Researcher: The target is inositol monophosphatase from Actinomycetes, possibly just one domain of it: MAVPASAPRLVVAWTQGHSVSRDDARAEALRVALERRTRRVLALWAPLLGWSMLARGTIDGFVGYCAEAVDFPPGALLALEAGCEFRTLEGGPFRIGFTGPDAERCFVAGRPGVLDRLVALTREAVGTSVA

The starting design is a 93-residue minibinder: SYIKEVLKMAPEAIKLLLDKVFKIKNKEEREKKLKERLELFEEFFEYRKSISDEDEKKIIDKIASIIKKNVKKIKTSEETEKLYKELLSIINN

Where do they meet?

Modeller: Two binder helices cover a largely nonpolar target patch, with Leu48, Pro73, Pro74, Leu77 and Leu78 in helices and Ala69 and Phe98 in loops. The target's acidic Asp71 and Glu81 flank it. Every structure and outcome here is computed, and none is measured. Each variant edits the binder and is compared with the template, the best design so far.

Researcher: What about Glu5Asp/Glu12Ala/Leu16Gly/Glu43Lys? Glu5 grazes target Leu48, and Glu12 target Arg56 and Leu78. Leu16 rests on target Glu81 and Ala82, and Glu43 on target Phe98.

Modeller: It is predicted to be very damaging, leaving no reliable pose. Glycine removes packing and tends to destabilize helices, though any of the edits could contribute.

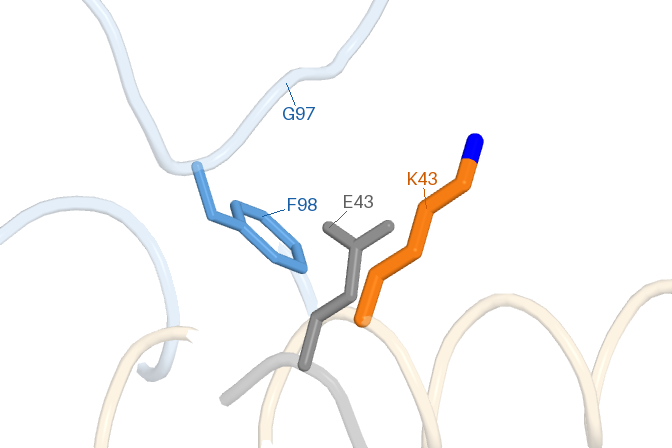
Glu43Lys near target Gly97 and Phe98, with the old side chain gray, the new one orange and target residues blue. Only one of the repeated predictions is pictured each time, with dashes for its possible hydrogen bonds; the text follows the consensus of the predictions, so the two can differ.

Researcher: And Met9Phe/Leu16Phe/Leu40Phe/Phe44Trp? Besides Leu16, this changes Met9, on target Leu48, Pro74, Gly75 and Leu78; Leu40, skimming target Leu77, Leu80, Ile96 and Phe98; and Phe44, on target Pro73, Pro74, Leu77 and Phe98.

Modeller: The calculation strongly disfavors it, and the binder's placement becomes uncertain. Together, the larger aromatic side chains may overcrowd the interface.

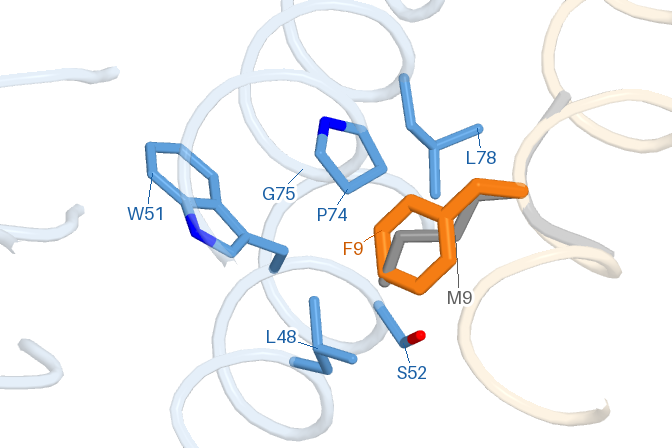
Met9Phe beside target Leu48, Pro74, Gly75 and Leu78.

Researcher: In Val6Arg/Leu17Phe/Phe41Gln/Tyr47Val, the old residues touch target Pro74, Glu81, Leu77 and Ala69, respectively. How does it fare?

Modeller: It is far inferior by the score, with no dependable pose. Nonpolar packing changes in several places at once, so no single edit can be blamed.

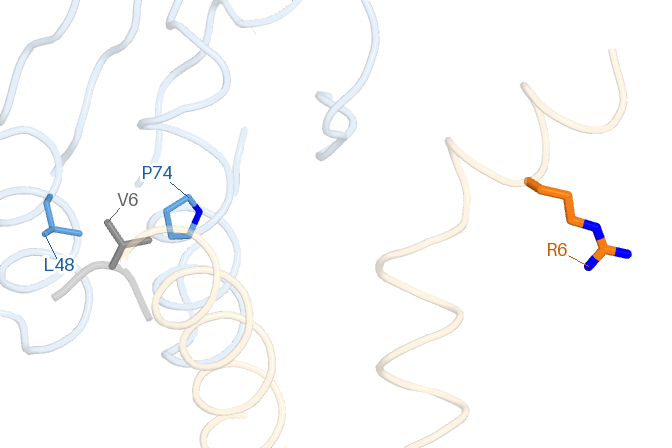
Val6Arg overlaid on the template's pose, near target Leu48 and Pro74.

Researcher: Glu12Lys/Leu16Val/Lys20Asp/Tyr47Gln revisits positions 12, 16 and 47, and changes Lys20, which forms a salt bridge with target Glu81 and hydrogen-bonds to its backbone.

Modeller: It is predicted to bind much more weakly, without a settled pose. Aspartate would put like charges where the salt bridge sits, a plausible but unisolated cause.

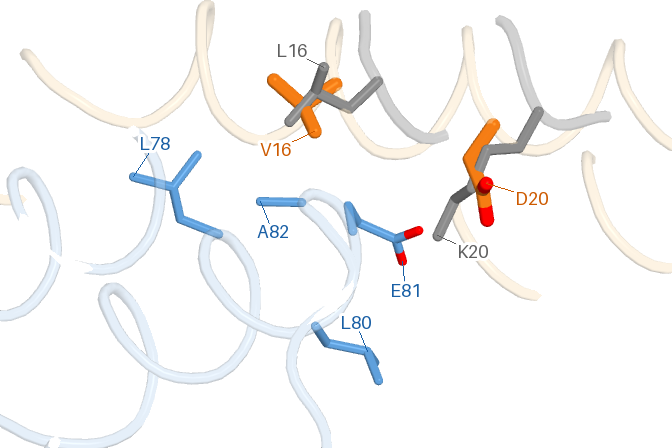
Lys20Asp and Leu16Val overlaid on the template's pose, near target Glu81 and Ala82.

Researcher: What does Ala13Val do alone? Ala13 lies against target Leu77, Leu78 and Glu81.

Modeller: It is expected to reduce affinity sharply, and no convincing complex forms. The helix probably approaches too closely here for a branched side chain, and valine also suits helices less well than alanine.

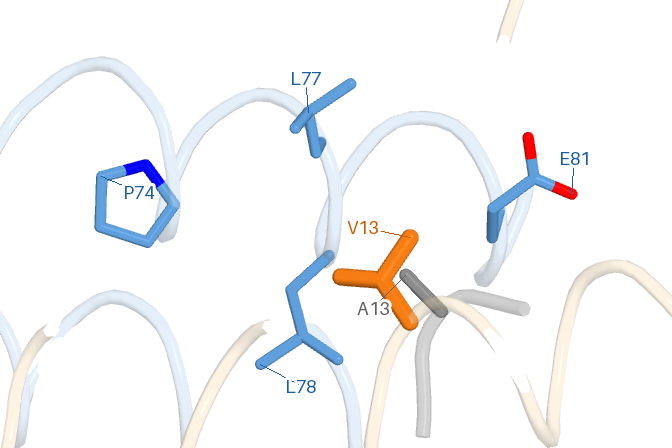
Ala13Val among target Pro74, Leu77, Leu78 and Glu81.

Researcher: And Leu16Trp, at the contact with target Glu81 and Ala82?

Modeller: It is inferior by the score, and its pose is doubtful. The indole may be too bulky here. Since variants with smaller residues also lose, albeit alongside other edits, leucine's particular shape may matter.

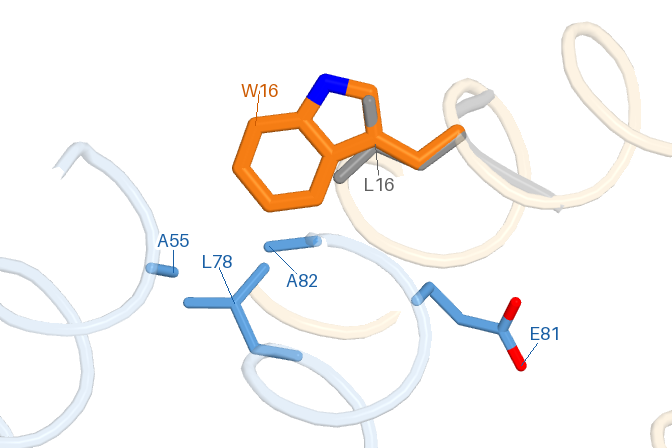
Leu16Trp near target Ala55, Leu78, Glu81 and Ala82.

Researcher: Consider Tyr2Leu/Glu12Leu/Leu17Ala/Arg48Tyr. Tyr2 contacts target Leu48 and hydrogen-bonds to target Asp71. Glu12 is peripheral, Leu17 meets target Glu81, and binder Arg48 brushes target Val70.

Modeller: This is heavily disfavored by the calculation, which cannot place it reliably. Leucine cannot make the tyrosine's hydrogen bond and alanine offers less packing, but their effects are not separable.

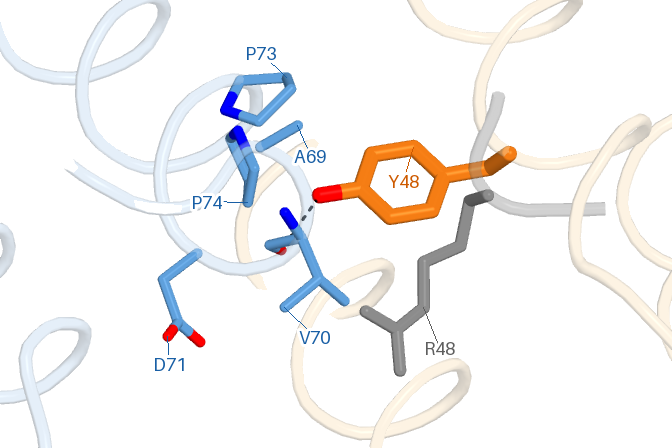
Binder Arg48Tyr near target Val70, Asp71 and Pro74.

Researcher: Glu5Asp/Glu12Asp/Leu16Asn/Phe41Leu shortens two glutamates that hardly reach the target, and replaces Leu16, on target Glu81 and Ala82, and Phe41, on target Leu77.

Modeller: Predicted binding is far weaker, with no clear pose. Aspartate and asparagine are relatively poor helix formers, so the first helix may suffer along with the packing.

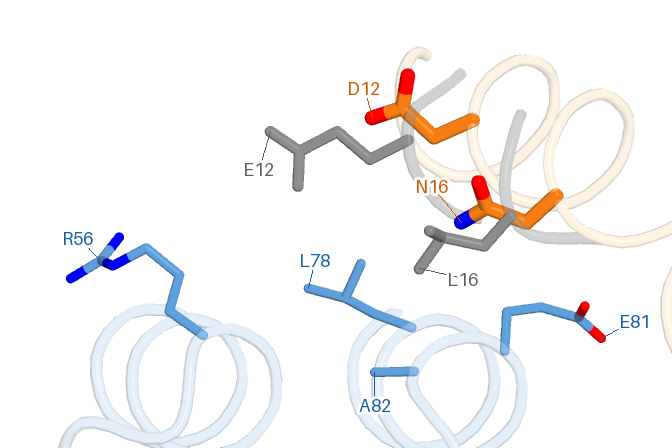
Leu16Asn and Glu12Asp near target Arg56, Leu78, Glu81 and Ala82.

Researcher: What of Phe44Met? Phe44 sits against target Pro73, Pro74, Leu77 and Phe98.

Modeller: It is predicted to be highly advantageous and becomes the template. Methionine keeps those partners. Binder Tyr47 gains target Phe98 and binder Arg48 hydrogen-bonds to the backbone of target Val70, while binder Ala13 loses target Glu81. A flexible chain probably fits this hollow better than a rigid ring, letting the second helix settle.

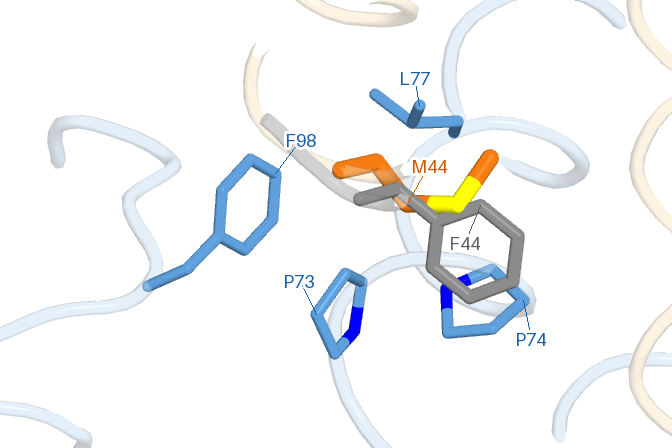
Phe44Met among target Pro73, Pro74, Leu77 and Phe98.

Researcher: On that template, take Tyr2Leu/Glu12Leu/Leu40Phe/Arg48Lys. Tyr2 touches target Leu48, Glu12 skims target Leu78, Leu40 now leans on target Leu77, and Arg48 has its new hydrogen bond.

Modeller: The score rates it far inferior, and the pose is unreliable. Lysine keeps the charge but may not reproduce arginine's bond, and phenylalanine may crowd target Leu77. Neither is tested alone.

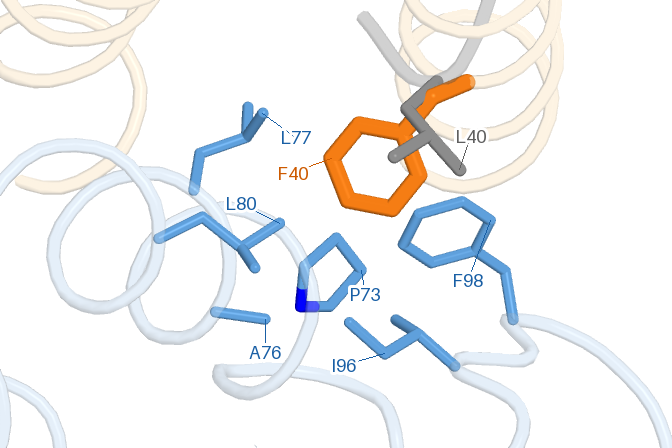
Leu40Phe near target Leu77, Leu80, Ile96 and Phe98.

Researcher: Tyr2Glu/Glu12Phe/Leu17Tyr/Arg48Asn changes three of those positions again, plus Leu17 against target Glu81. What follows?

Modeller: A steep reduction in affinity is expected, with no credible pose. Among other possible causes, asparagine may be too short to reach the backbone of target Val70.

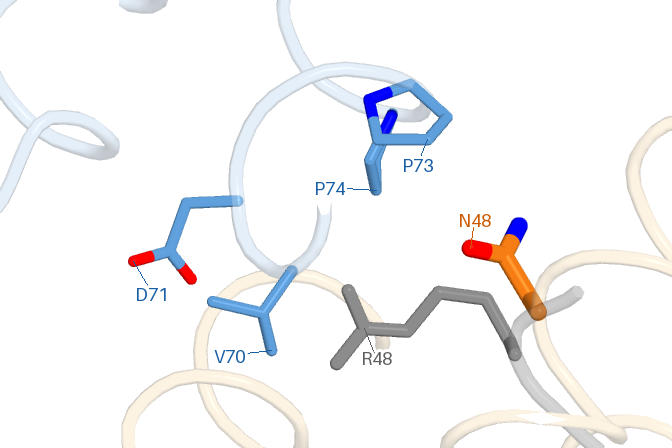
Binder Arg48Asn overlaid on the template's pose, near target Val70 and Asp71.

Researcher: And Val6Arg/Lys33Leu/Phe41Tyr/Tyr47Val? Val6 touches target Pro74, Lys33 has no lasting contact, and Phe41 meets target Leu77. Tyr47 covers target Ala69, Val70, Pro73 and Phe98, and hydrogen-bonds to the Val70 backbone.

Modeller: It is predicted to bind more tightly and becomes the template. Arg6 lies against target Leu48 and Val70, bonds to the Val70 backbone and forms a salt bridge with target Asp71. Tyr41 keeps target Leu77 and hydrogen-bonds to target Glu81. Val47 contacts target Phe98 and Thr99, while Leu33 makes no steady contact. Binder Glu43 gains packing and a backbone hydrogen bond with target Thr99, and binder Ala13 regains target Glu81.

Pairing with both acids plausibly helps, but the credit is shared. Val6Arg and Tyr47Val also appear in an earlier losing variant, so their context matters.

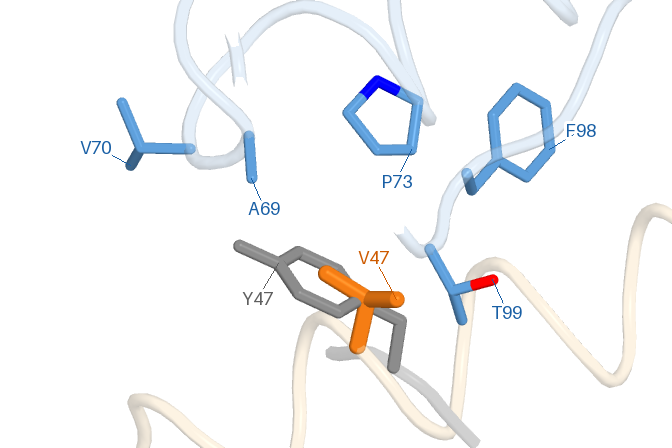
Tyr47Val near target Ala69, Val70, Pro73, Phe98 and Thr99.

Researcher: Now Tyr2Leu/Arg37His/Leu40Phe/Met44Trp. Tyr2 currently touches target Ala46. Arg37 lies on target Leu80 and forms a salt bridge with target Glu81, Leu40 meets target Leu77 and Phe98, and Met44 occupies its hollow.

Modeller: It is predicted to be severely damaging, with no stable placement. Histidine is shorter than arginine and mostly uncharged, and the rings at 40 and 44 may overfill the interface.

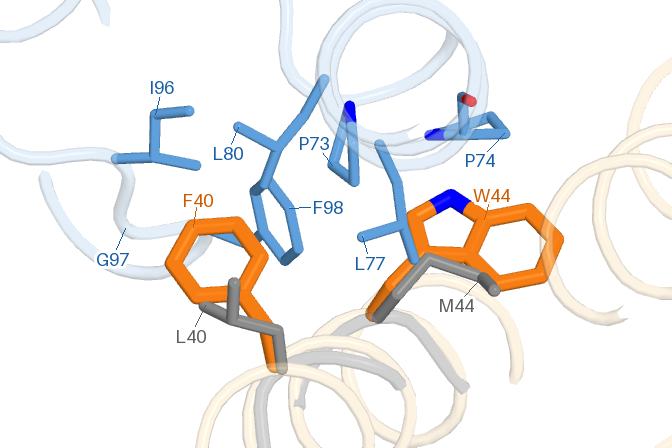
Leu40Phe and Met44Trp overlaid on the template's pose, near target Pro73, Pro74, Leu77 and Phe98.

Researcher: What about Leu17Glu, where the leucine rests on target Glu81?

Modeller: The calculation disfavors it by a wide margin and finds no trustworthy pose. The new carboxylate probably repels Glu81, whereas leucine can pack along its side chain without adding charge.

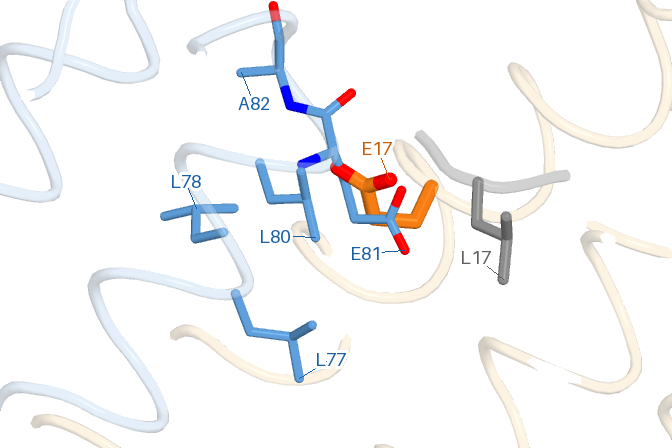
Leu17Glu overlaid on the template's pose, near target Leu77 and Glu81.

Researcher: In Glu5Thr/Arg6Lys/Ala13Pro/Leu17Ile, Glu5 grazes target Leu48, Arg6 holds target Val70 and Asp71, Ala13 meets target Leu78 and Glu81, and Leu17 also meets Glu81.

Modeller: It is predicted to bind far more weakly, and the pose is uncertain. A proline inside the first helix is the obvious suspect, so this says little about the milder edits.

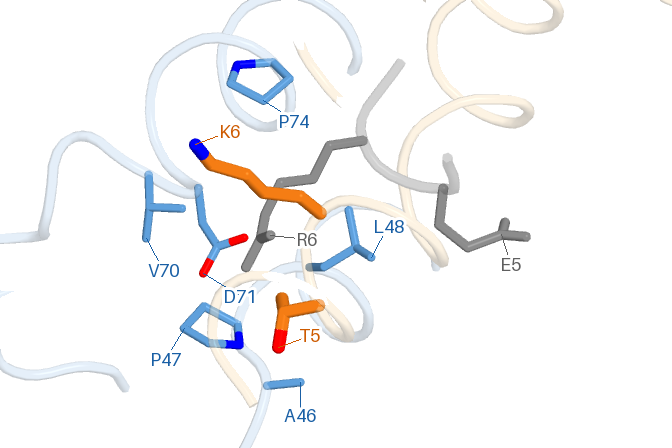
Arg6Lys and Glu5Thr overlaid on the template's pose, near target Leu48, Val70 and Asp71.

Researcher: How does Tyr2Met fare, given the tyrosine's contact with target Ala46?

Modeller: It is predicted to be tolerated, scoring about level, so the template keeps tyrosine. Methionine reaches target Leu48 instead, apparently trading one modest nonpolar contact for another.

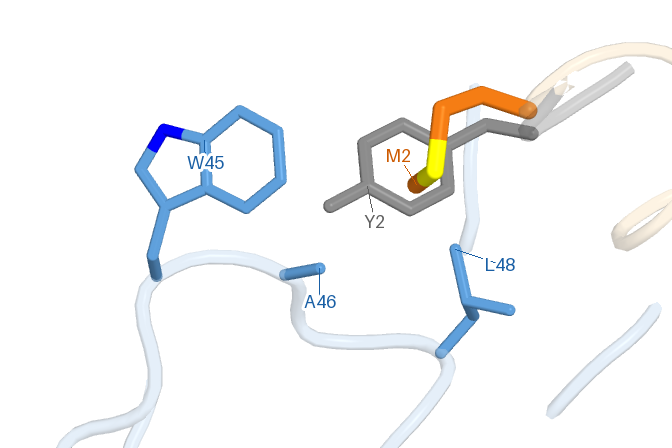
Tyr2Met near target Trp45, Ala46 and Leu48.

Researcher: And Met9Ile? Met9 lies against target Leu48, Pro74, Gly75 and Leu78.

Modeller: Expected affinity is essentially unchanged, and methionine stays. Isoleucine keeps all but Gly75, while binder Ala13 loses target Glu81. A similarly sized aliphatic residue seems to cover this patch adequately.

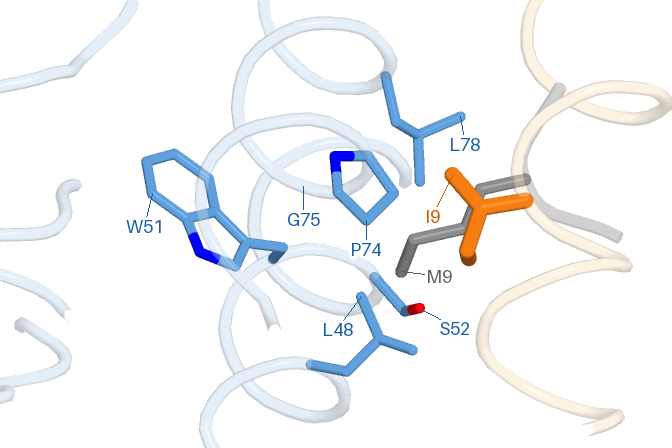
Met9Ile beside target Leu48, Pro74, Gly75 and Leu78.

Researcher: Glu5Lys/Glu12Asp/Arg37Ile/Arg48Met changes the two peripheral glutamates, Arg37 with its salt bridge to target Glu81, and Arg48, which bonds to the backbone of target Val70 and touches target Pro74.

Modeller: It is greatly inferior by the score, lacking a dependable pose. Neither nonpolar replacement can make its arginine's polar contact, which may explain much of the loss.

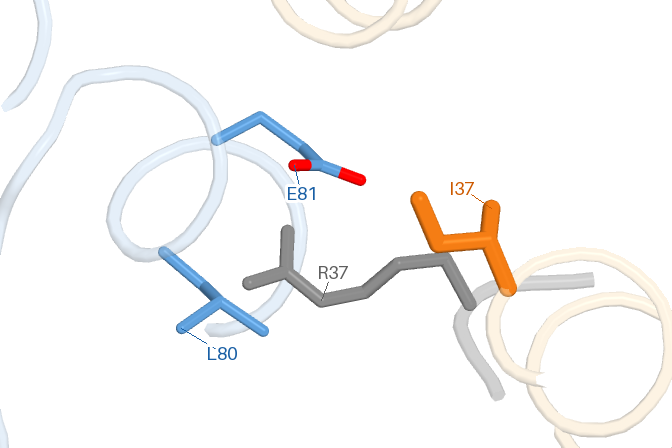
Arg37Ile overlaid on the template's pose, near target Leu80 and Glu81.

Researcher: What about Glu43Ile? Glu43 lies against target Phe98 and Thr99 and hydrogen-bonds to the backbone of both.

Modeller: It is expected to reduce affinity drastically, and no reliable pose remains. Isoleucine's side chain cannot accept hydrogen bonds, so the binder probably loses its hold on this loop.

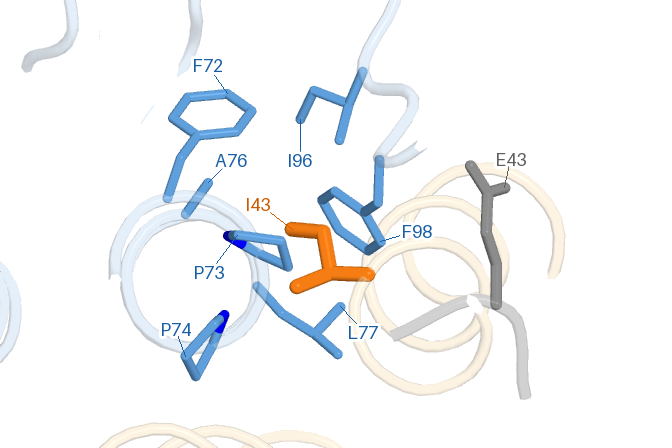
Glu43Ile overlaid on the template's pose, near target Pro73, Ile96 and Phe98.

Researcher: Which design is best overall?

Modeller: The one carrying Val6Arg/Lys33Leu/Phe41Tyr/Phe44Met/Tyr47Val, far superior to the start by the score and with a confidently predicted interface: SYIKERLKMAPEAIKLLLDKVFKIKNKEEREKLLKERLELYEEMFEVRKSISDEDEKKIIDKIASIIKKNVKKIKTSEETEKLYKELLSIINN

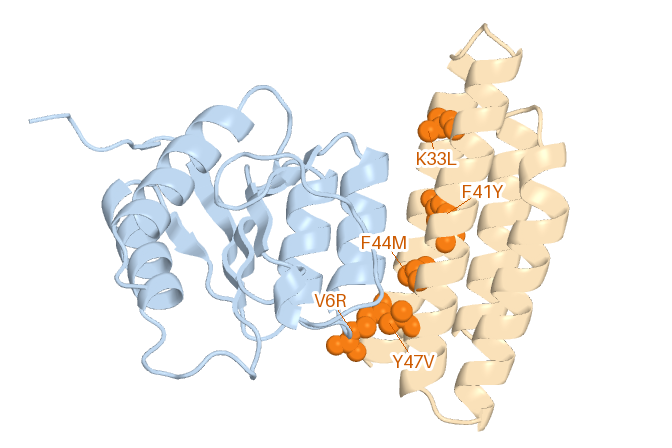
The final complex, with the target pale blue, the binder pale orange and side chains that differ from the start as orange spheres.

Researcher: So what does this target want from a binder?

Modeller: The predictions favor a snug nonpolar center. That means flexible methionine at binder position 44 against target Pro73, Pro74, Leu77 and Phe98, methionine or isoleucine at 9, small alanine at 13, and leucine at 16 and 17. Position 2 accepts tyrosine or methionine.

Around that center, the favored design supplies polar partners. Binder Lys20, Arg37 and Tyr41 engage target Glu81, binder Arg6 pairs with target Asp71, and binder Arg6 and Arg48 bond to the backbone of target Val70. Binder Glu43 holds the backbone of target Phe98 and Thr99, with binder Leu40 and Val47 packing nearby. Of these polar residues, only Glu43 is tested alone.

The predictions argue against valine at 13, tryptophan at 16, an acid at 17 facing target Glu81, and a nonpolar replacement for binder Glu43. Large rings at 9, 40 and 44 also look unfavorable, although that evidence comes mostly from combined edits.